Scientist: A phenylalanine in one of the target's helices catches my eye, because two different loops of the binder reach it. The target is a Sel1 repeat protein from Cardiobacterium hominis, possibly one domain of it, and the binder is a nanobody.

Target sequence: MGLLYTYGKNGVPHDDKKALEWFKKAAAQNEAFAQYNIAIAYGLGKGVPRDFDKQREWLEKSAAQNFAPAEKMLKELDGISKAYGNK
Starting nanobody: QVQLVESGGGLVQAGGSLRLSCAASERTSDYIIMGWFRQAPGKEREFVAAINTYLGSTDYADSVKGRFTISRDNNKNTISLQMNSLKPEDTAVYYCAASLLGFSSSDEDEYQHWGQGTQVTVSS

Predicted starting complex, target first:
Amino acid sequence: MGLLYTYGKNGVPHDDKKALEWFKKAAAQNEAFAQYNIAIAYGLGKGVPRDFDKQREWLEKSAAQNFAPAEKMLKELDGISKAYGNK
Amino acid sequence: QVQLVESGGGLVQAGGSLRLSCAASERTSDYIIMGWFRQAPGKEREFVAAINTYLGSTDYADSVKGRFTISRDNNKNTISLQMNSLKPEDTAVYYCAASLLGFSSSDEDEYQHWGQGTQVTVSS
């Protein structure tokens, strides 16, 4: 459902705020992909004002579950992936 | 940094087929979207196909839909583009690309990593 609001497919209009709400619901169930998408939304300001501190917080939640895209994004930000076993 | 190397380009007659491969130095599942773009001489680079590595969904430009198939190889660091029923207008340099984003697979600005390209020439 979050992807439908992000891309506006199947008659659902593009709506970054609704996409974020659906990702928040899935992220509350510890879904790493949803946590990652919330982080990207904060980094780009999609559906929320841009907030790099919140982006990092959500990236860390996703990376803690070994979601590789989150680990790579954290490496790009400051190398935090070392805390998860890349020492 | 991931390195992407395309292969499989060449000269083929119209109506023929080619299969392009993109070798990544990391697992393709380390990225959200893997895609193919192409650029013909004197034209802007355009979207061809993409695959979401988490969801498995695919997306295609209208001009190639039904003729081209993108796939991700199991247990390999590669994605492939099977190109059937080739036309002279498919002549271009084809680029493999990888994205950590998942918002628009057709937007080249969402891709952070690009290969050097492989030439495909379709003769009439």

The residue I mean is the target's Phe33. What meets it at the start, and how are mutants judged?

Colleague: Binder residues Ile32, in CDR1, and Tyr54, in CDR2, both pack against it. Numbering runs straight along each chain, not by an antibody scheme. Structures and outcomes alike are computed, not measured: a structure prediction model scores each mutant's interface, and that score is compared with the incumbent's.

Scientist: The first mutant pairs aspartate 30 to tyrosine in CDR1 with leucine 101 to glutamate in CDR3. How does it fare?

Colleague: It comes out ahead in the prediction, so both mutations are carried forward. Asp30 packs on the target's Ala68 and Lys72 and forms a salt bridge with Lys72; Tyr30 keeps the packing but not the salt bridge. Leu101 lies on Ile40 and Leu44, and Glu101 stays there while pairing with Lys46. That new charge pairing may help, but the whole pose shifts and the two mutations aren't separated.

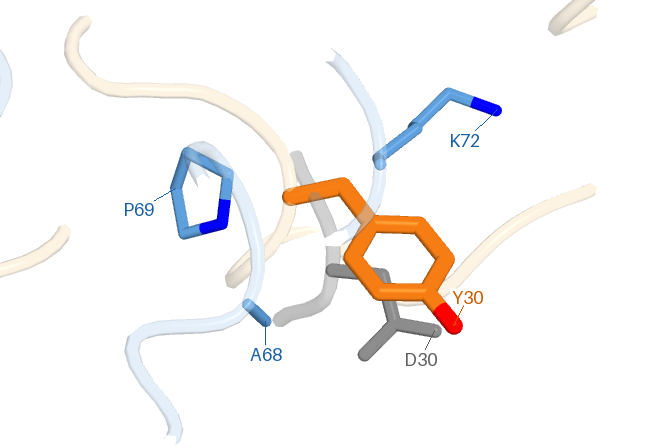
Aspartate 30 to tyrosine, with the old side chain in gray, the new one in orange and the target's Ala68, Pro69 and Lys72 in blue. In every panel, a dashed line is a polar contact in that particular model; a bond that most other predictions lack is treated as absent in the text.

Scientist: Next, four together: serine 29 to aspartate in CDR1, leucine 55 to arginine and serine 57 to isoleucine in CDR2, and serine 106 to tyrosine in CDR3.

Colleague: This mutant outperforms the incumbent in silico, and all four mutations stay. Asp29 touches Ala68 and Pro69 as lightly as Ser29 does. Arg55 gives up packing on Phe33 for a salt bridge with Glu31, and residue 57 trades a light touch on Tyr7 for one on Leu3. Ser106 only grazes the loop from Gly8 to Asn10, whereas Tyr106 packs on Tyr7 and Gly8. The larger aromatic surface probably contributes, though no single mutation can take the credit.

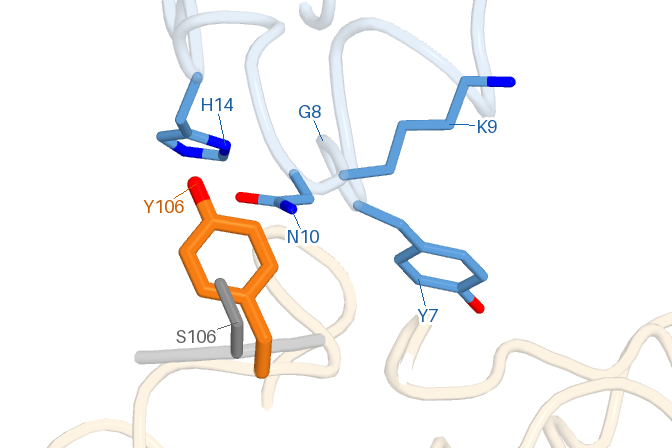
Serine 106 to tyrosine, with the target's Tyr7, Gly8, Lys9, Asn10 and His14.

Scientist: What about glutamate 101 to methionine with glycine 102 to threonine, neighbors in CDR3?

Colleague: That pair scores below the incumbent, which stands. Met101 keeps Leu44 but loses Ile40 and the salt bridge with Lys46. Thr102 packs on Phe33 and Asn37 and still hydrogen-bonds to Asn37, though no longer through its backbone. Losing the charge opposite Lys46 is a likely cost, with the threonine's share unknown.

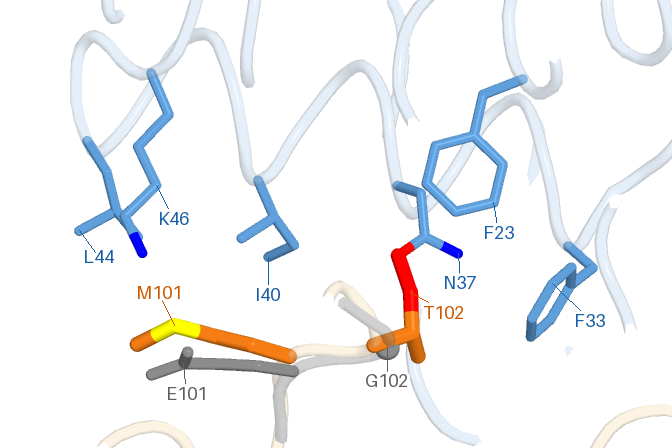
Glycine 102 to threonine and glutamate 101 to methionine, with the target's Phe23, Phe33, Asn37, Ile40, Leu44 and Lys46.

Scientist: And isoleucine 57 to serine in CDR2, together with glycine 102 to alanine in CDR3?

Colleague: Computed to be unfavorable, so neither is kept. Ser57 loses the light contact with Leu3. Ala102 keeps the backbone hydrogen bond to Asn37 and adds packing on Phe33, yet the mutant still falls behind. Perhaps there is little room for a side chain at 102, but the serine could equally be to blame.

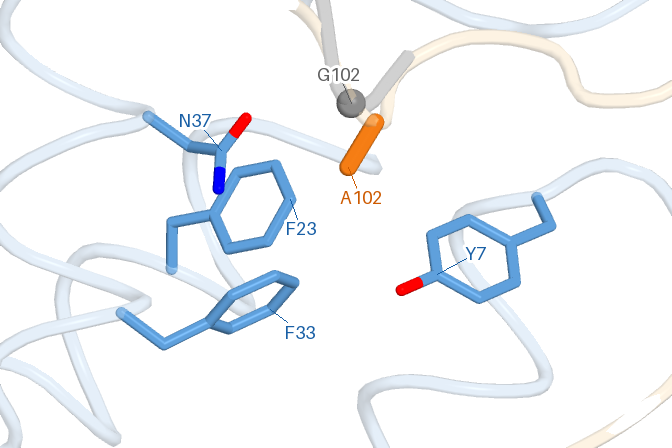
Glycine 102 to alanine, with the target's Tyr7, Phe23, Phe33 and Asn37.

Scientist: Now a single mutation in CDR1, isoleucine 32 to leucine.

Colleague: It underperforms in silico, and isoleucine stays. Both side chains pack on Phe33, Tyr36 and Phe67, so the contacts don't explain the loss. The two are equally large and greasy, differing only in where they branch.

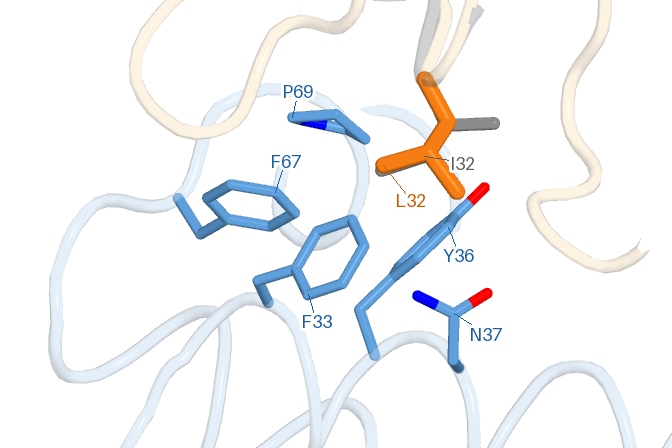
Isoleucine 32 to leucine, with the target's Phe33, Tyr36, Asn37, Phe67 and Pro69.

Scientist: Same position, isoleucine 32 to phenylalanine?

Colleague: This one scores above the incumbent and replaces it. Phe32 touches the same three residues, Phe33, Tyr36 and Phe67. All three are aromatic, so a flat aromatic ring plausibly suits them better than a branched chain. As the only mutation here, it earns the predicted gain itself.

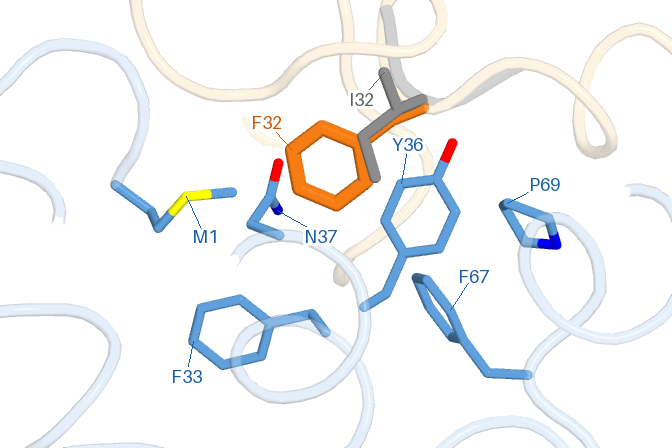
Isoleucine 32 to phenylalanine, with the target's Met1, Phe33, Tyr36, Asn37, Phe67 and Pro69.

Scientist: Then aspartate 59 to glutamate in CDR2, with serine 105 to valine in CDR3.

Colleague: The mutant comes out behind, and both are dropped. Neither original residue has a steady contact with the target. Glu59 gains packing on Tyr5 and a salt bridge with Lys9, Val105 also packs on Tyr5, and the binder's Glu110 no longer sits near the like-charged Asp16. All of that looks helpful, so the contacts don't account for the result.

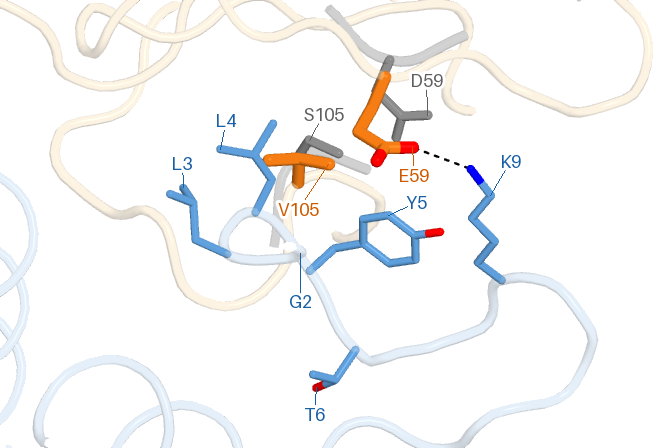
Aspartate 59 to glutamate and serine 105 to valine, with the target's Gly2, Leu3, Leu4, Tyr5, Thr6 and Lys9.

Scientist: Glutamate 26 to tryptophan, at the CDR1 end, with glutamate 101 to methionine in CDR3?

Colleague: Far below the incumbent. Glu26 forms a salt bridge with Lys72, while Trp26 merely packs on it. Met101 rests on Ile40, Leu44 and Lys46 but cannot pair with that lysine's charge. Two lysines lose their acidic partners at once, a reasonable explanation that leaves the shares unsettled.

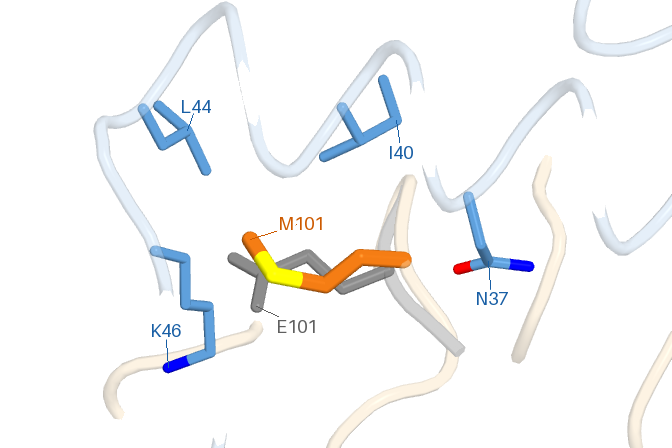
Glutamate 101 to methionine, with the target's Asn37, Ile40, Leu44 and Lys46.

Scientist: Phenylalanine 32 to leucine in CDR1, and phenylalanine 103 to isoleucine in CDR3.

Colleague: The prediction puts this mutant far behind. Phe103 is deeply engaged, packing on Ala19, Phe23, Asn37, Ile40, Ala41 and Lys46; Ile103 keeps only Phe23. Leu32 loses Phe33, and the pose shifts. Isoleucine is probably too small to fill the space phenylalanine occupies, though both mutations may hurt.

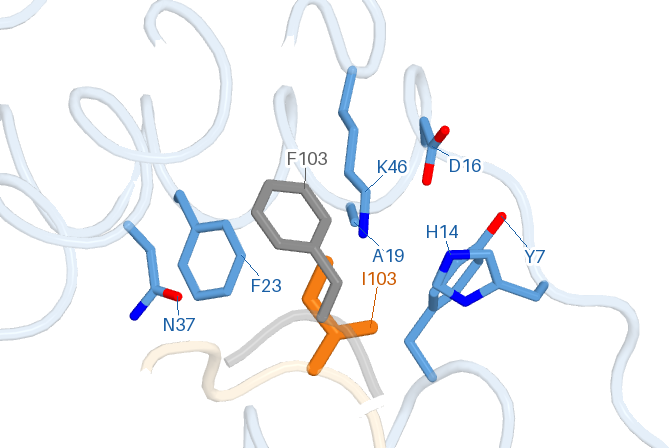
Phenylalanine 103 to isoleucine, with the target's Tyr7, His14, Asp16, Ala19, Phe23, Asn37 and Lys46.

Scientist: Tyrosine 31 to phenylalanine in CDR1, with glycine 102 to tyrosine in CDR3?

Colleague: Computed to be strongly unfavorable. The model cannot place this mutant with confidence, so there are no new contacts to read. In the incumbent, Tyr31 only brushes Lys72, while Gly102 makes a backbone hydrogen bond to Asn37. A bulky side chain at 102 is the likelier problem, but that is an inference.

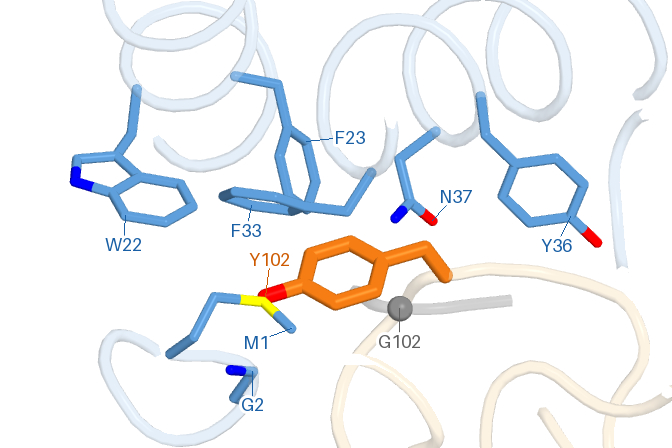
Glycine 102 to tyrosine, with the mutant laid onto the earlier design's pose beside the target's Met1, Gly2, Trp22, Phe23, Phe33, Tyr36 and Asn37.

Scientist: Four more: asparagine 52 to aspartate in CDR2, and glycine 102 to aspartate, phenylalanine 103 to tyrosine and tyrosine 106 to asparagine in CDR3.

Colleague: It underperforms by a wide margin, again without a trustworthy pose. Asn52 has no steady target contact, but the other three positions do: Gly102 with Asn37, Phe103 with its mostly greasy surroundings, and Tyr106 with Tyr7. Added polarity across CDR3 may be costly; which mutation matters most can't be told.

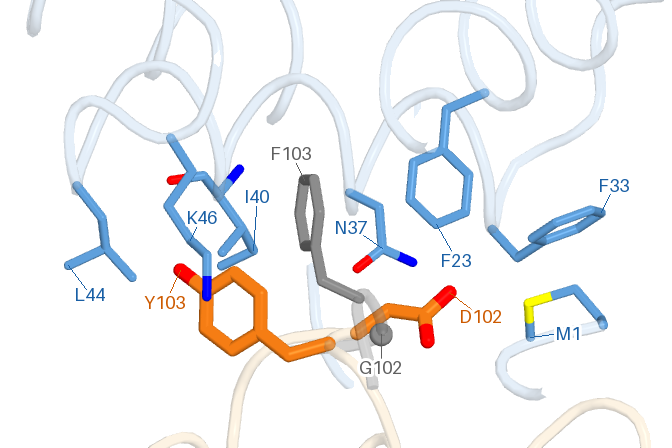
Phenylalanine 103 to tyrosine and glycine 102 to aspartate, with the mutant laid onto the earlier design's pose beside the target's Met1, Phe23, Phe33, Asn37, Ile40, Leu44 and Lys46.

Scientist: Phenylalanine 103 to lysine, alone?

Colleague: Far below the incumbent, and this time one mutation bears the whole loss. The model finds no reliable placement. Phe103 sits among Ala19, Phe23, Ile40 and Ala41, with Lys46 close by, so a positive charge there probably meets both greasy surfaces and a like charge.

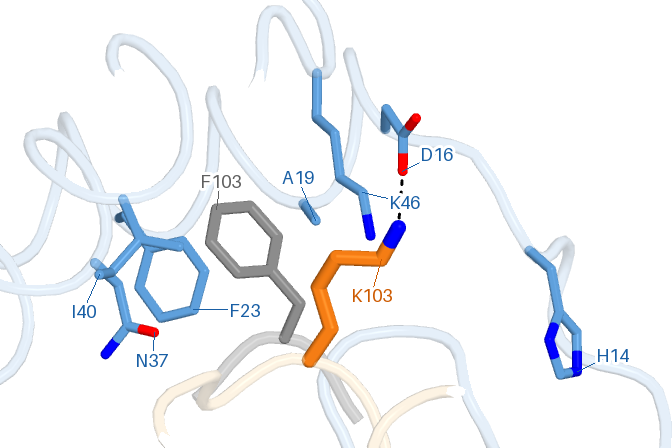
Phenylalanine 103 to lysine, with the target's His14, Asp16, Ala19, Phe23, Asn37, Ile40 and Lys46.

Scientist: Asparagine 52 to glycine in CDR2, also alone.

Colleague: A large predicted loss, surprisingly. Neither residue steadily touches the target. Phe32 even gains packing on Asn37, and Glu110 moves away from Asp16. The contacts offer no explanation; glycine's extra flexibility might disturb the loop, but that is only a guess.

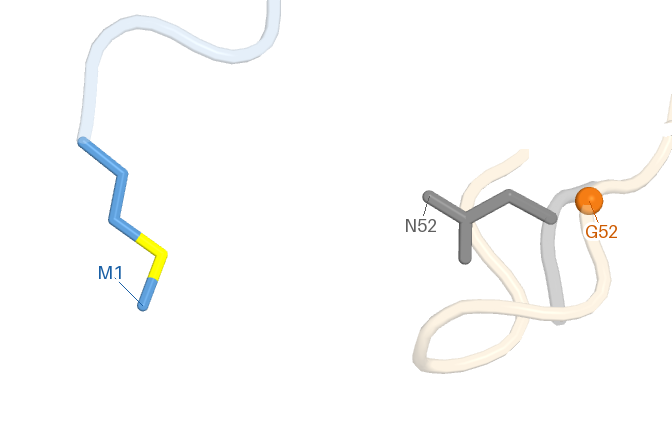
Asparagine 52 to glycine, with the target's Met1.

Scientist: Glycine 102 to serine, by itself?

Colleague: Much worse in the prediction. The pose shifts, and the backbone hydrogen bond to Asn37 gives way to a light touch on Tyr7. Phe32 loses Phe33, Glu101 loses its salt bridge with Lys46, and Phe103 loses Ala19. Even a small side chain at 102 seems to be poorly accommodated.

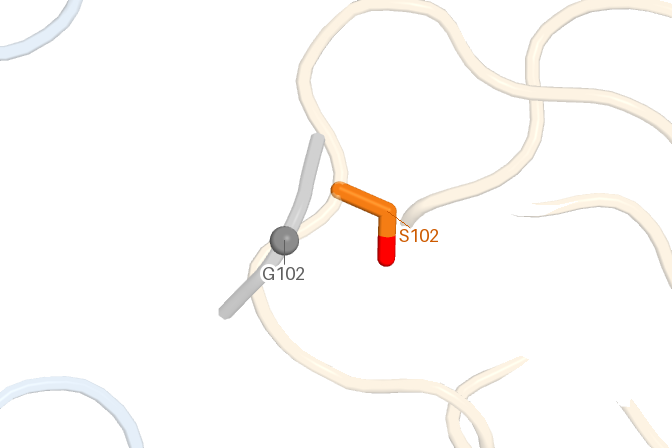
Glycine 102 to serine, with the old binder laid onto the new pose and no target residue close enough to be drawn.

Scientist: Aspartate 59 to tyrosine in CDR2?

Colleague: It falls far behind the incumbent. Asp59 has no steady contact, and Tyr59 gains only a faint one with Leu3. Meanwhile the pose shifts, costing Phe32 its packing on Phe33 and Gly102 its hydrogen bond to Asn37. The bulkier ring may push the binder out of place.

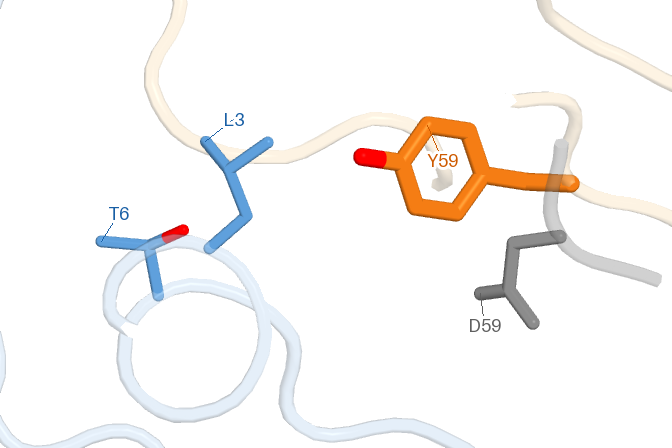
Aspartate 59 to tyrosine, with the target's Leu3 and Thr6.

Scientist: Tyrosine 30 to phenylalanine and phenylalanine 32 to aspartate in CDR1, with leucine 100 and serine 104 both to tyrosine in CDR3.

Colleague: Computed to be heavily unfavorable, with no dependable pose. Tyr30 packs on Ala68 and Lys72, Leu100 packs on Met73 and makes a backbone hydrogen bond to Tyr36, and Ser104 just touches His14. The likeliest fault is Asp32, a charge set among Phe33, Tyr36 and Phe67, but nothing isolates it.

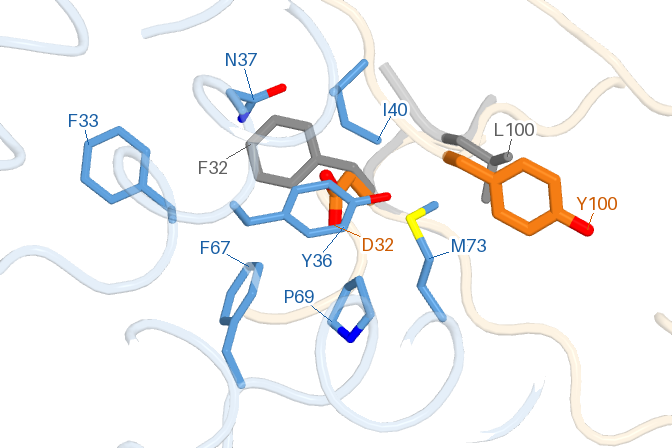
Phenylalanine 32 to aspartate and leucine 100 to tyrosine, with the mutant laid onto the earlier design's pose beside the target's Phe33, Tyr36, Asn37, Ile40, Phe67, Pro69 and Met73.

Scientist: Phenylalanine 32 to alanine in CDR1, with glutamate 101 to leucine in CDR3?

Colleague: This scores well below the incumbent. Ala32 barely reaches Phe33 and Tyr36 and loses Phe67. Leu101 packs on Ile40, Leu44 and Lys46 without the salt bridge. Lost aromatic bulk and lost charge both fit the result.

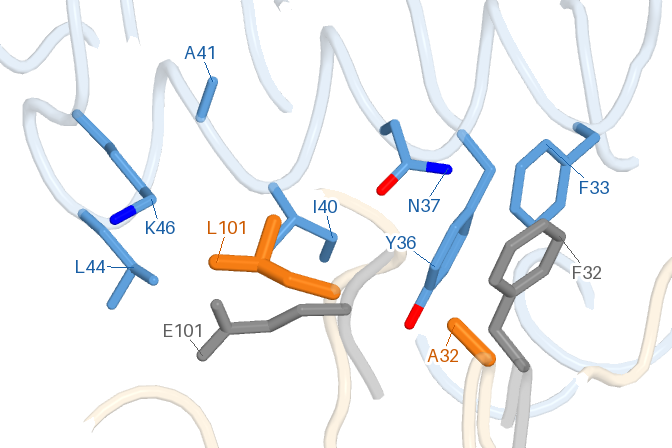
Glutamate 101 to leucine and phenylalanine 32 to alanine, with the target's Phe33, Tyr36, Asn37, Ile40, Ala41, Leu44 and Lys46.

Scientist: Phenylalanine 32 to tryptophan, with glutamate 101 to valine?

Colleague: Far behind as well. Trp32 keeps all of Phe32's contacts and adds Asn37, but Val101 only skims Ile40 and Leu44 and cannot pair with Lys46. Gly102's hydrogen bond to Asn37 also disappears. The missing charge is a plausible cause; whether tryptophan alone would suit stays open.

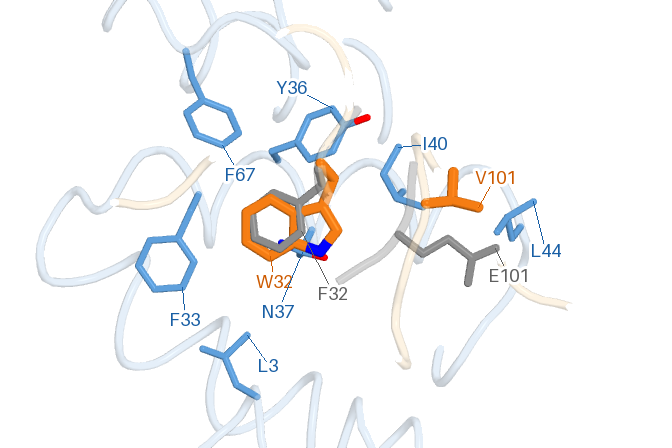
Phenylalanine 32 to tryptophan and glutamate 101 to valine, with the target's Leu3, Phe33, Tyr36, Asn37, Ile40, Leu44 and Phe67.

Scientist: Isoleucine 33 to tyrosine in CDR1, with leucine 100 to phenylalanine in CDR3?

Colleague: The pair outperforms the incumbent in silico, and both mutations are kept. Ile33 has no steady contact, whereas Tyr33 packs on Tyr7. Phe100 keeps the backbone hydrogen bond to Tyr36 and the packing on Met73, and adds Ile40. More aromatic surface probably helps, but the two gains can't be divided.

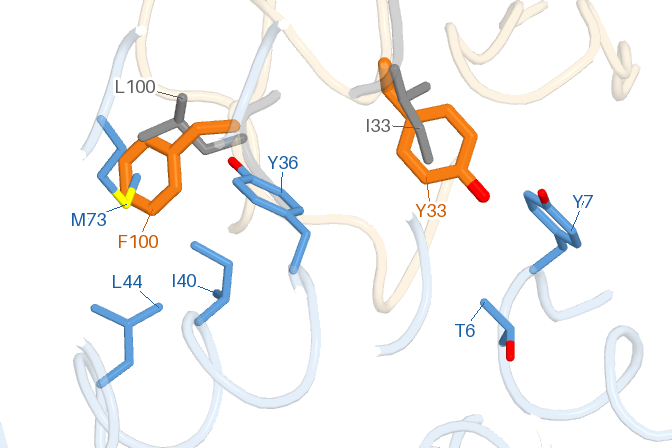
Leucine 100 to phenylalanine and isoleucine 33 to tyrosine, with the target's Thr6, Tyr7, Tyr36, Ile40, Leu44 and Met73.

Scientist: So which design ends up best?

Colleague: That last mutant, which is predicted to be far better than the start. It carries Asp29, Tyr30, Phe32, Tyr33, Arg55, Ile57, Phe100, Glu101 and Tyr106.

Final nanobody: QVQLVESGGGLVQAGGSLRLSCAASERTDYYFYMGWFRQAPGKEREFVAAINTYRGITDYADSVKGRFTISRDNNKNTISLQMNSLKPEDTAVYYCAASFEGFSSYDEDEYQHWGQGTQVTVSS

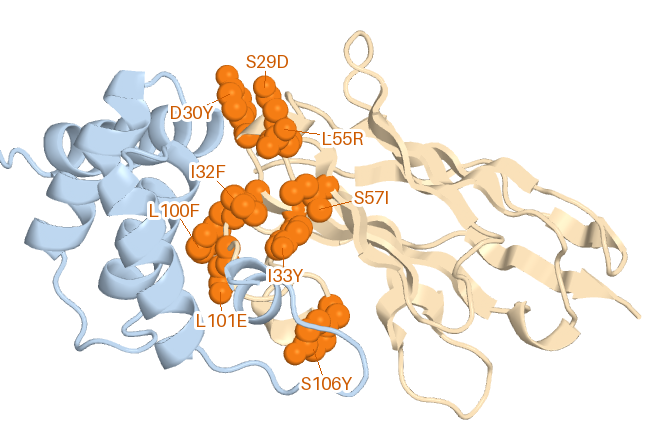
The whole final complex, with the target in pale blue, the binder in pale orange and the side chains that differ from the start as orange spheres.

Scientist: What does this target want from a binder, then?

Colleague: The predictions favor aromatic side chains over its greasy helices. At 32, phenylalanine beats isoleucine in a clean comparison, and it meets Phe33, Tyr36 and Phe67. At 103, phenylalanine fills the space around Phe23 and Ala19; lysine alone fails there, and isoleucine and tyrosine fail in company. Aromatics at 33, 100 and 106 appear in winning mutants, but always alongside other mutations.

The target's lysines favor acids: Glu101 for Lys46 and Glu26 for Lys72. Every mutant that swaps Glu101 for a greasy residue falls behind, though each carries a second mutation. Position 102 is best left as glycine, whose backbone bonds to Asn37; serine alone is costly, and no other replacement tried comes out ahead.

Avoid charge in the greasy patches, and don't treat residues without contacts as free to change: asparagine 52 to glycine and aspartate 59 to tyrosine each bring large predicted losses. One blemish remains, Glu110 close to the like-charged Asp16, although it also pairs with Lys46. Whether any of these designs really binds is unknown.